The starting design, a helical minibinder of 73 residues, lay with its first two helices against a mostly helical face of its target, a bacterial DUF1320 family protein.

Target sequence: MMRYLTVDEVKSAIPEDVLARLTDDDPAHSITQKITDDSKIESAILWAEAYADSQLAKRYVAPLDLAAIGSDGARDLIKEATIQMTIYRLYARVEQEAVAKDKRELADRTLADLASGKIELPGAEERARARIRYRAAKPIFSSNTDEEQ

Starting design: SFMEEFINYLLEQLEGGDVSDEALEQMKEYSKAPAEYSDKEEKEYLEKMVNSKDAKEFKKNVEELEKWFKAKN

The two are predicted to dock like this:
């Protein structure tokens, strides 16, 4: 189930002809015959939300309850990051992710700022483990859970 | 990478063993999206996760994906 975005919100962010080219896998359709496939948009949204939650869960109980967020600006940041990541995923479907690389980079920065607490989410439930993990992020004696080896 | 972060997210959600049916269905829904474009081996693990009957089976399948992913990388 999509938690942060709707298909209509994505359709409002991308021209219809672009969405048709990124989602219509029918090899019989020429570029002018392509038809937007909403199921591919839904899959891209799910990917983007899974990605966002994977980052947000470093600090918050995810998925977030957007209705509980006390700031329109903070709520809009989550939606915008997820839209940007959805667009990136749509281009990746056709091996053109380089076209949307800047969108992914912007979304990554937003999600990192939320996960670190640089941008606050008033009303979001913070994880008790995030506070404990943050204070003990590099234990000296064991490090095998945090190693990049 | 997305797969590393996604696996960590799933394992944290499954920690403690008290997973509601709604949370399980959400994690299975999220697992469908990576399968669409993953390589053949990743897709097979993700499909086992999507087709899991309960949270115990789902967790086992995530742990198998994790082991495979760590061995590959």
């Amino acid at each position: 189930m999509m938690r942060y975005l709707t298909v209509d919100e994505v359709k409002s962010a991308i021209p219809e002809d672009v969405l048709a080219r990124l989602t219509d896998d029918d090899p019989a359709h020429s570029i002018t015959q392509k038809i937007t496939d909403d199921s591919k948009i839904e899959s891209a949204i799910l990917w983007a939300e899974a990605y966002a939650d994977s980052q947000l869960a470093k600090r918050y109980v995810a998925p977030l309850d957007l209705a509980a967020i006390g700031s329109d600006g903070a709520r809009d940041l989550i939606k915008e990051a997820t839209i940007q990541m959805t667009i990136y995923r749509l281009y990746a479907r056709v091996e053109q992710e380089a076209v949307a690389k800047d969108k992914r980079e912007l979304a990554d920065r937003t999600l990192a700022d939320l996960a670190s607490g640089k941008i606050e989410l008033p009303g979001a439930e913070e994880r008790a483990r995030a506070r404990i993990r943050y204070r003990a992020a590099k234990p000296i004696f064991s490090s095998n859970t945090d190693e990049e080896q | 990478s997305f797969m590393e972060e996604f696996i960590n997210y799933l394992l944290e959600q499954l920690e403690g063993g008290d997973v509601s049916d709604e949370a399980l269905e959400q994690m299975k829904e999220y697992s469908k999206a990576p399968a669409e474009y993953s390589d053949k081996e990743e897709k097979e693990y993700l499909e086992k996760m999507v087709n899991s009957k309960d949270a115990k089976e789902f967790k086992k399948n995530v742990e198998e994906l994790e082991k495979w992913f760590k061995a590959k990388n």

On the binder's first helix, Phe2, Phe6 and Tyr9 covered the target from Trp47 to Ala57, while Glu5 and Glu12 formed salt bridges with target Lys58 and Arg127. On the second, Gln26 reached the target's N-terminus, Tyr30 and Ala33 met around target Leu46, and Glu36 and Tyr37 lay by target Arg89. All structures and binding outcomes described here were computed, and none was measured experimentally. Each mutant was compared with its template, the best design up to that point.

The first mutant carried glycine in place of Glu5, the partner of target Lys58, and tryptophan in place of Phe6, which rested on target Ala50. Computed binding fell sharply, and no reliable pose emerged. Glycine cannot form the salt bridge and tends to loosen helices, while tryptophan may have been too bulky, but the two effects could not be separated.

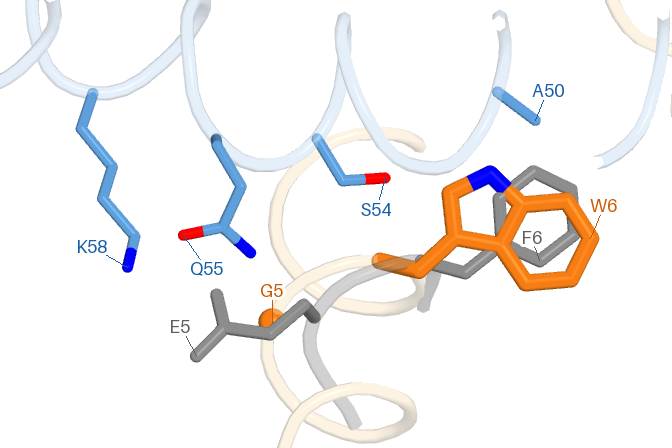
Glycine in place of Glu5 and tryptophan in place of Phe6, overlaid on the template's pose near target Ala50 and Lys58, with old side chains gray, new ones orange and target residues blue. These views use one predicted model apiece and draw its polar contacts as dashes; the discussion ignores those that don't recur across predictions.

Next came phenylalanine in place of Tyr37, which lay against target Trp47 and Arg89 and was hydrogen-bonded to the former. The result was a predicted gain, and this mutant became the template. Phe37 gave up the hydrogen bond but kept both packing contacts and reached target Arg93, suggesting that the ring mattered more than the hydroxyl.

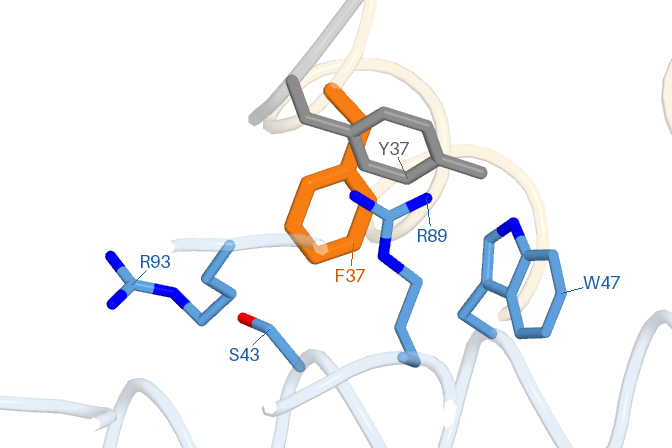
Phenylalanine in place of Tyr37, beside target Trp47, Arg89 and Arg93.

Lysine was then tried in place of Phe6, over target Ala50. The modelled interaction became far weaker, and the binder could not be placed with confidence. The alanine's methyl group offers nothing to offset a charge, which probably made lysine costly to bury.

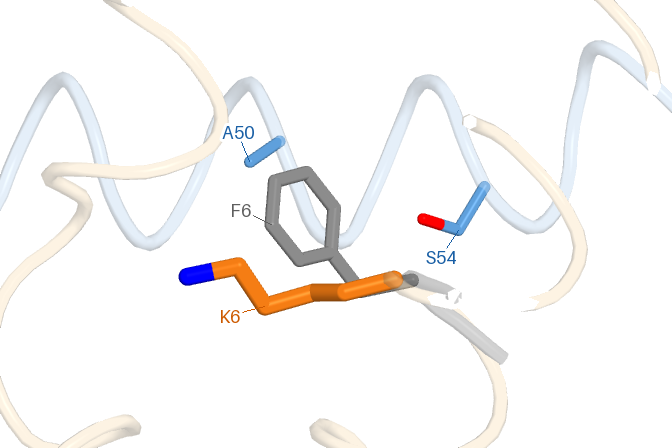
Lysine in place of Phe6, overlaid on the template's pose near target Ala50 and Ser54.

Methionine in place of Glu5 removed the acid that paired with target Lys58. Computed binding went down. Met5 settled against target Tyr51 and Gln55, but the binder shifted, drawing Phe6 off target Ala50 and costing Gln26 its hydrogen bond to target Met1 and its contact with target Arg3. The new packing apparently did not repay these losses.

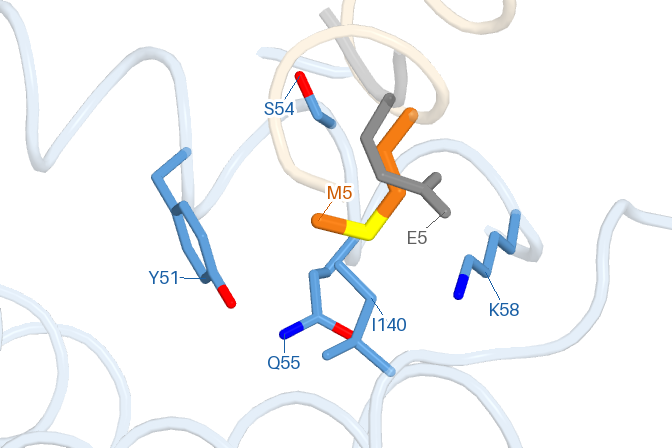
Methionine in place of Glu5, near target Tyr51, Gln55 and Lys58.

Another mutant had phenylalanine in place of Leu11, a first-helix residue with no lasting target contact. It was predicted to bind more weakly. Phe11 made no steady contact either, so the interface offered no explanation.

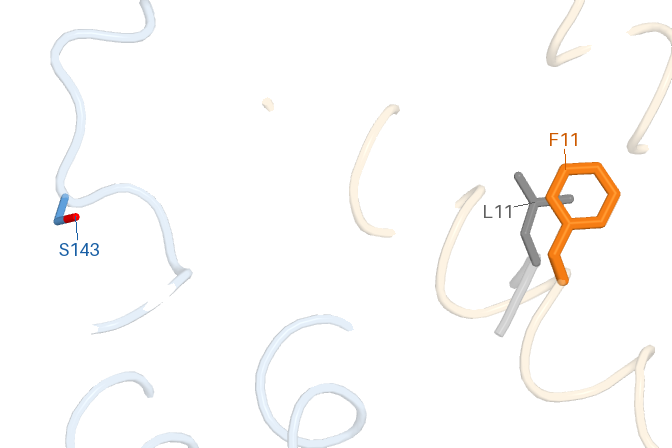
Phenylalanine in place of Leu11, with target Ser143.

Tyrosine in place of Ala33, which sat against target Leu46 and Trp47, was combined with glutamine in place of Lys70, off the interface on the fourth helix. A large predicted loss followed, leaving no dependable pose. A large ring may not have fitted where a methyl group had been, although neither mutation was tested alone.

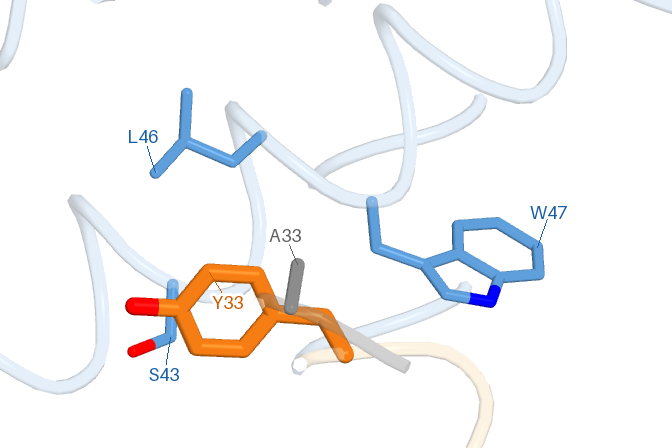
Tyrosine in place of Ala33, near target Ser43, Leu46 and Trp47.

The next pair was leucine in place of Phe2 and aspartate in place of Glu36. Phe2 had touched target Trp47, Ala50 and Tyr51, while Glu36 held a hydrogen bond to target Ser43 and a salt bridge to target Arg93. The pair was expected to reduce affinity greatly, and the binder's position became uncertain. Both replacements are smaller, and either may have fallen short of its partners.

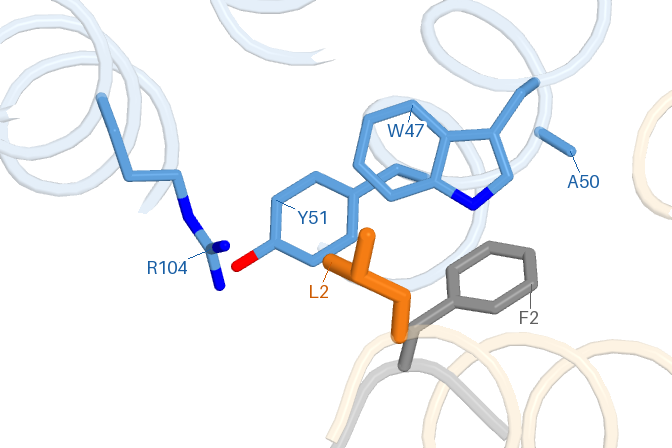
Leucine in place of Phe2, near target Trp47, Ala50 and Tyr51.

Aspartate in place of Glu15 shortened a side chain that only grazed target Arg131. Computed binding was essentially unchanged, and the template was kept. Asp15 had no steady partner, so the original contact had probably contributed little.

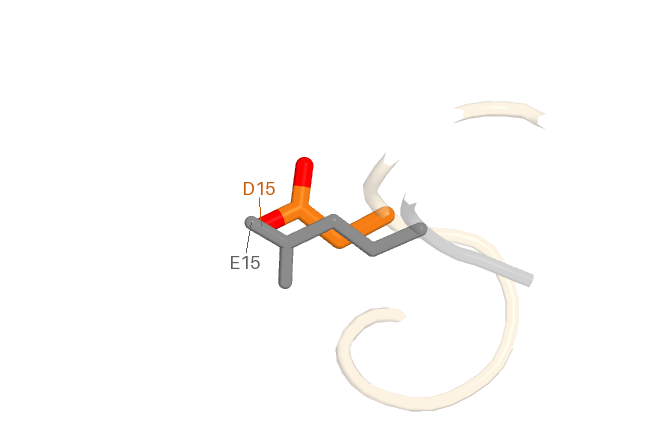
Aspartate in place of Glu15, with no target residue near enough to show.

Tryptophan in place of Tyr30 came together with tyrosine in place of Phe37. Tyr30 had packed against target Leu46, Glu49, Ala50 and Asp53, with a hydrogen bond to Asp53, and Phe37 against target Trp47, Arg89 and Arg93. This mutant was predicted to bind far more weakly and had no trustworthy pose. Since Tyr37 merely restored the starting residue, the size of the loss pointed to Trp30, which is bulkier than tyrosine and lacks its hydroxyl.

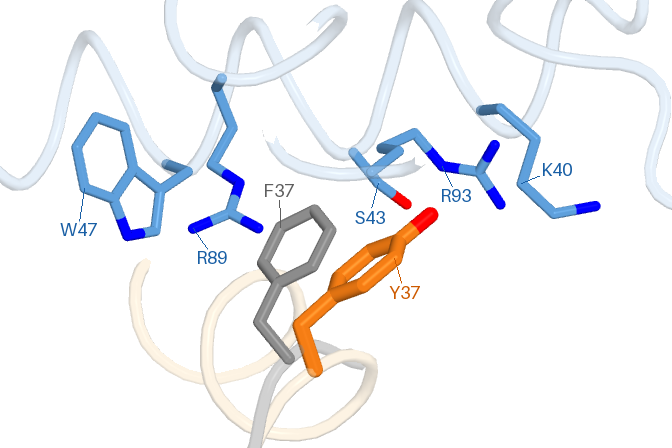
Tyrosine in place of Phe37, overlaid on the template's pose near target Trp47, Arg89 and Arg93.

Lysine in place of Glu4, which had no regular target partner, accompanied arginine in place of Phe6, the ring on target Ala50. Computed binding dropped steeply, with no well-defined complex. This resembled the result with Lys6 and was consistent with a penalty for charge there, though Lys4 may have contributed.

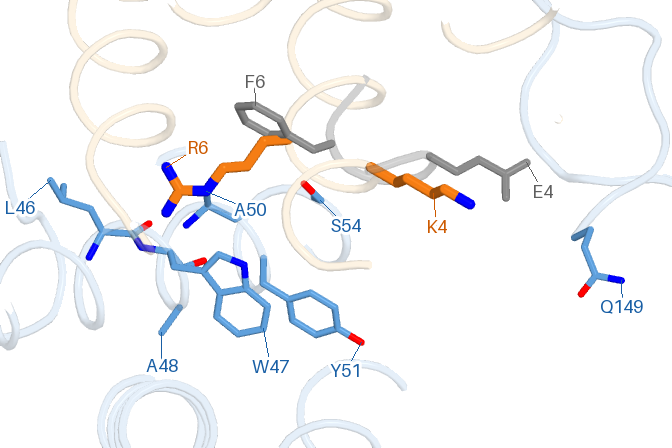
Lysine in place of Glu4 and arginine in place of Phe6, overlaid on the template's pose near target Trp47, Ala50 and Tyr51.

Threonine in place of Glu5 and histidine in place of Phe6 altered the partners of target Lys58 and Ala50. The predicted loss was large, and no pose could be trusted. Removal of the salt bridge, a smaller and more polar ring, or both could have been responsible.

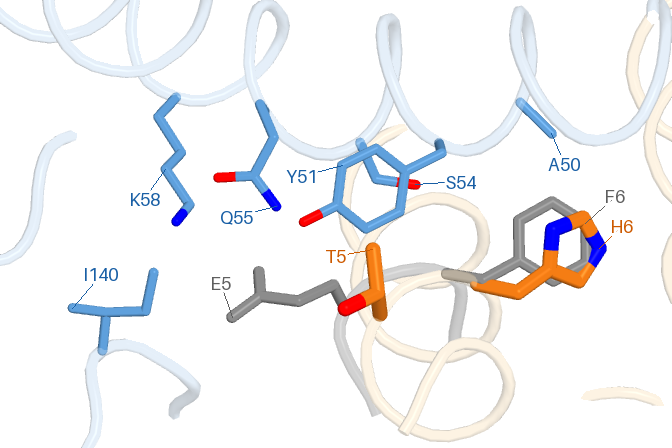
Threonine in place of Glu5 and histidine in place of Phe6, overlaid on the template's pose near target Ala50, Gln55 and Lys58.

A further mutant carried lysine in place of Glu15, at the fringe by target Arg131, and aspartate in place of Glu29, which was hydrogen-bonded to the backbone of target Met1. The modelled interaction stayed about as strong, and neither mutation was retained. Lys15 found no stable contact, and Asp29 only brushed target Met1 and Leu46, suggesting that the hydrogen bond was dispensable.

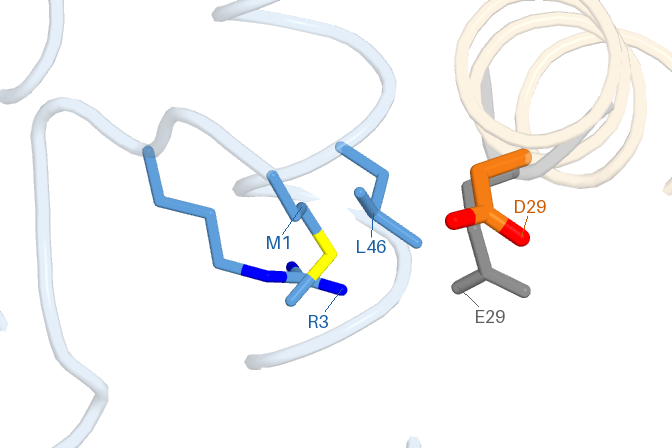
Aspartate in place of Glu29, near target Met1, Arg3 and Leu46.

Asparagine in place of Asp18, a loop residue without steady target contact, was paired with valine in place of Pro34, which lightly touched target Trp47. Computed binding went up substantially, making this mutant the new template. Asn18 stayed off the target, and Val34 merely skimmed target Trp47 and Ala50. Elsewhere, binder Glu5 gained a hydrogen bond to target Gln55. Binder Gln26 moved its hydrogen bond from the backbone of target Met1 to that of Met2, and packed against target Met1 instead of Arg3. Removing a proline may have let the second helix seat better, but neither mutation was isolated, and their own contacts did not explain the gain.

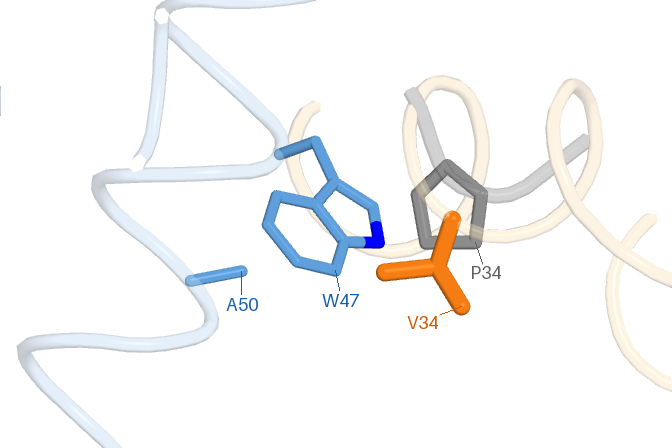
Valine in place of Pro34, near target Trp47 and Ala50.

On this template, tyrosine was put in place of Phe37, which now contacted target Trp47, Arg89 and Ala92. Predicted affinity hardly moved, and Phe37 stayed. Tyr37 lay against target Trp47, Arg89 and Arg93 without its original hydrogen bond. The earlier advantage of phenylalanine therefore seemed to depend on the surrounding design.

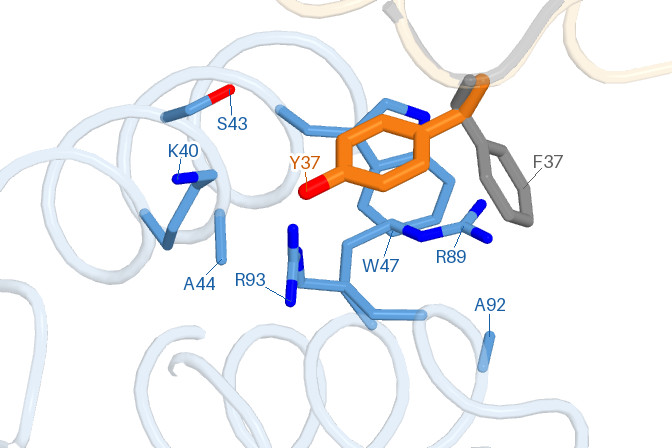
Tyrosine in place of Phe37, near target Trp47, Arg89, Ala92 and Arg93.

Asparagine in place of Phe6 exchanged the ring on target Ala50 for a small amide. The modelled interaction weakened greatly. The binder adopted a different pose, in which Asn6 had no lasting target contact, implying that the nonpolar ring had helped to fix the whole arrangement.

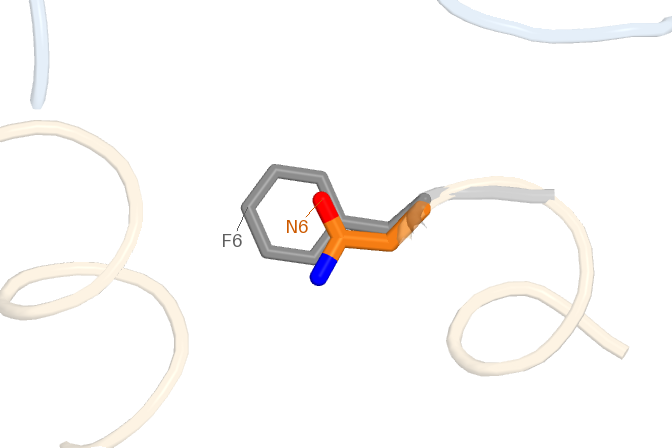
Asparagine in place of Phe6, with the template overlaid on the mutant's pose.

Leucine was next placed at position 15, in place of a glutamate that had no steady partner in this template. There was no appreciable predicted gain or loss, and the mutation was not kept. Leu15 also stayed clear of the target, in keeping with a tolerant position outside the interface.

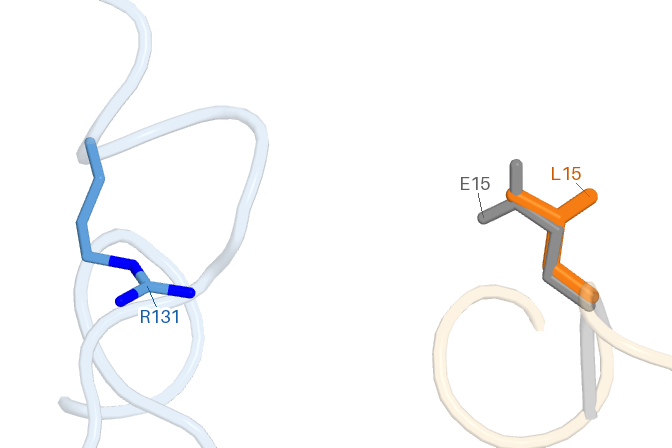
Leucine in place of Glu15, with target Arg131.

Tyrosine in place of Phe6, on target Ala50, was joined by tryptophan in place of Gln26, which touched target Met1 and Pro63 and was hydrogen-bonded to the backbone of target Met2. Together they were expected to reduce affinity. Tyr6 still rested on the alanine, whereas Trp26 kept only the proline contact, and binder Glu29 gained a hydrogen bond to the backbone of target Met1. The lost glutamine contacts were a plausible cause, but a cost from the added hydroxyl could not be excluded.

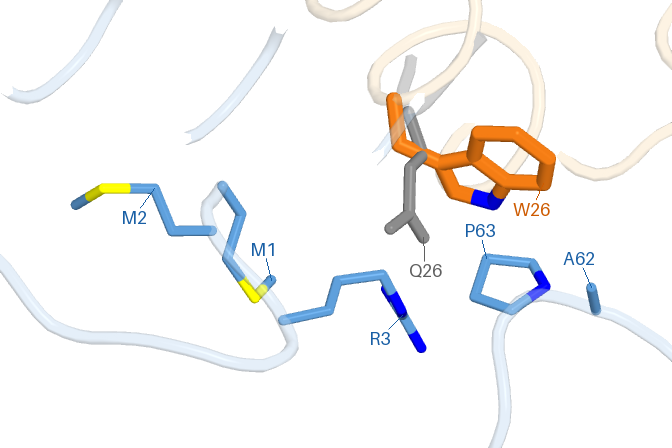
Tryptophan in place of Gln26, near target Met1, Met2 and Pro63.

Glutamine in place of Asn8 lengthened a first-helix side chain with no consistent target contact. Computed binding held level, leaving the template as it was. The longer amide found no partner either, which probably explained the indifference.

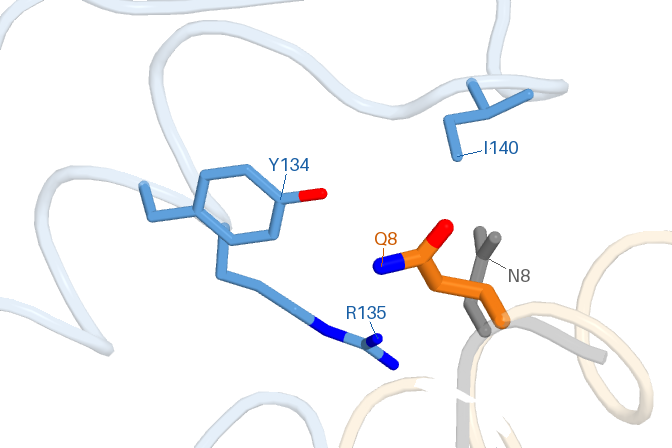
Glutamine in place of Asn8, with target Tyr134, Arg135 and Ile140.

Glutamine in place of Glu12 neutralized a residue that lay along target Arg127 and formed a salt bridge with it. The mutant was predicted to bind about as tightly as the template and was not adopted. Gln12 kept the packing and made hydrogen bonds to target Arg127 and the backbone of target Ala57, which may have compensated for the lost charge pair.

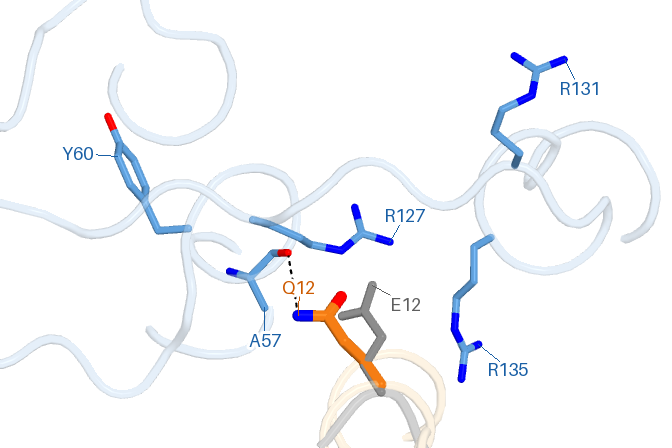
Glutamine in place of Glu12, near target Ala57 and Arg127.

The best design overall thus carried asparagine in place of Asp18, valine in place of Pro34 and phenylalanine in place of Tyr37. Its interface was confidently modelled, and it showed a large predicted gain over the start.

Final design: SFMEEFINYLLEQLEGGNVSDEALEQMKEYSKAVAEFSDKEEKEYLEKMVNSKDAKEFKKNVEELEKWFKAKN

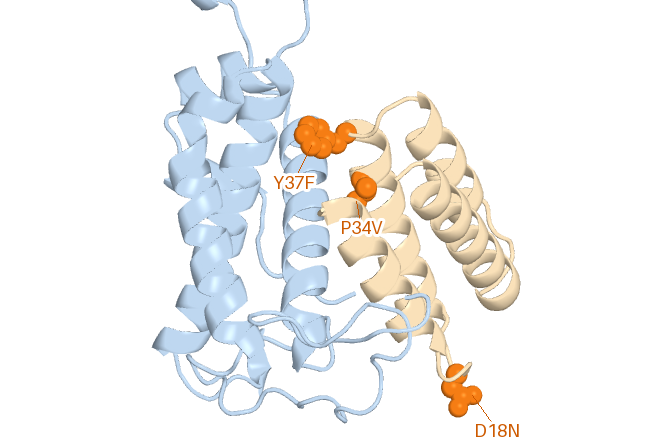
The final complex, with the target pale blue, the binder pale orange and the side chains that differ from the start as orange spheres.

Taken together, the predictions favored a binder that laid aromatic side chains from two helices over the target's surface from Leu46 to Ala57. Binder Phe2, Phe6, Tyr9 and Tyr30 formed this core, although Tyr9 was never varied and Phe2 was changed only in a pair. The clearest preference was for phenylalanine at position 6, over target Ala50, where lysine or asparagine alone brought a large predicted loss. Paired mutations also argued, less firmly, against enlarging Tyr30 or Ala33. Position 37 was served by an aromatic ring against target Trp47 and Arg89, with phenylalanine computed to be at least as good as tyrosine.

Around the core, the predictions favored keeping Glu5 opposite target Lys58 and Gln55, and probably Gln26 against the target's N-terminal backbone. Binder position 12 accepted glutamate or glutamine, and positions 8 and 15 tolerated the changes tried. Asn18 and Val34 were favored as a pair over the original aspartate and proline. The changes to avoid were those that put a charged or small polar side chain at position 6, crowded the closely packed second helix, or traded the salt bridge at position 5 for nonpolar contact.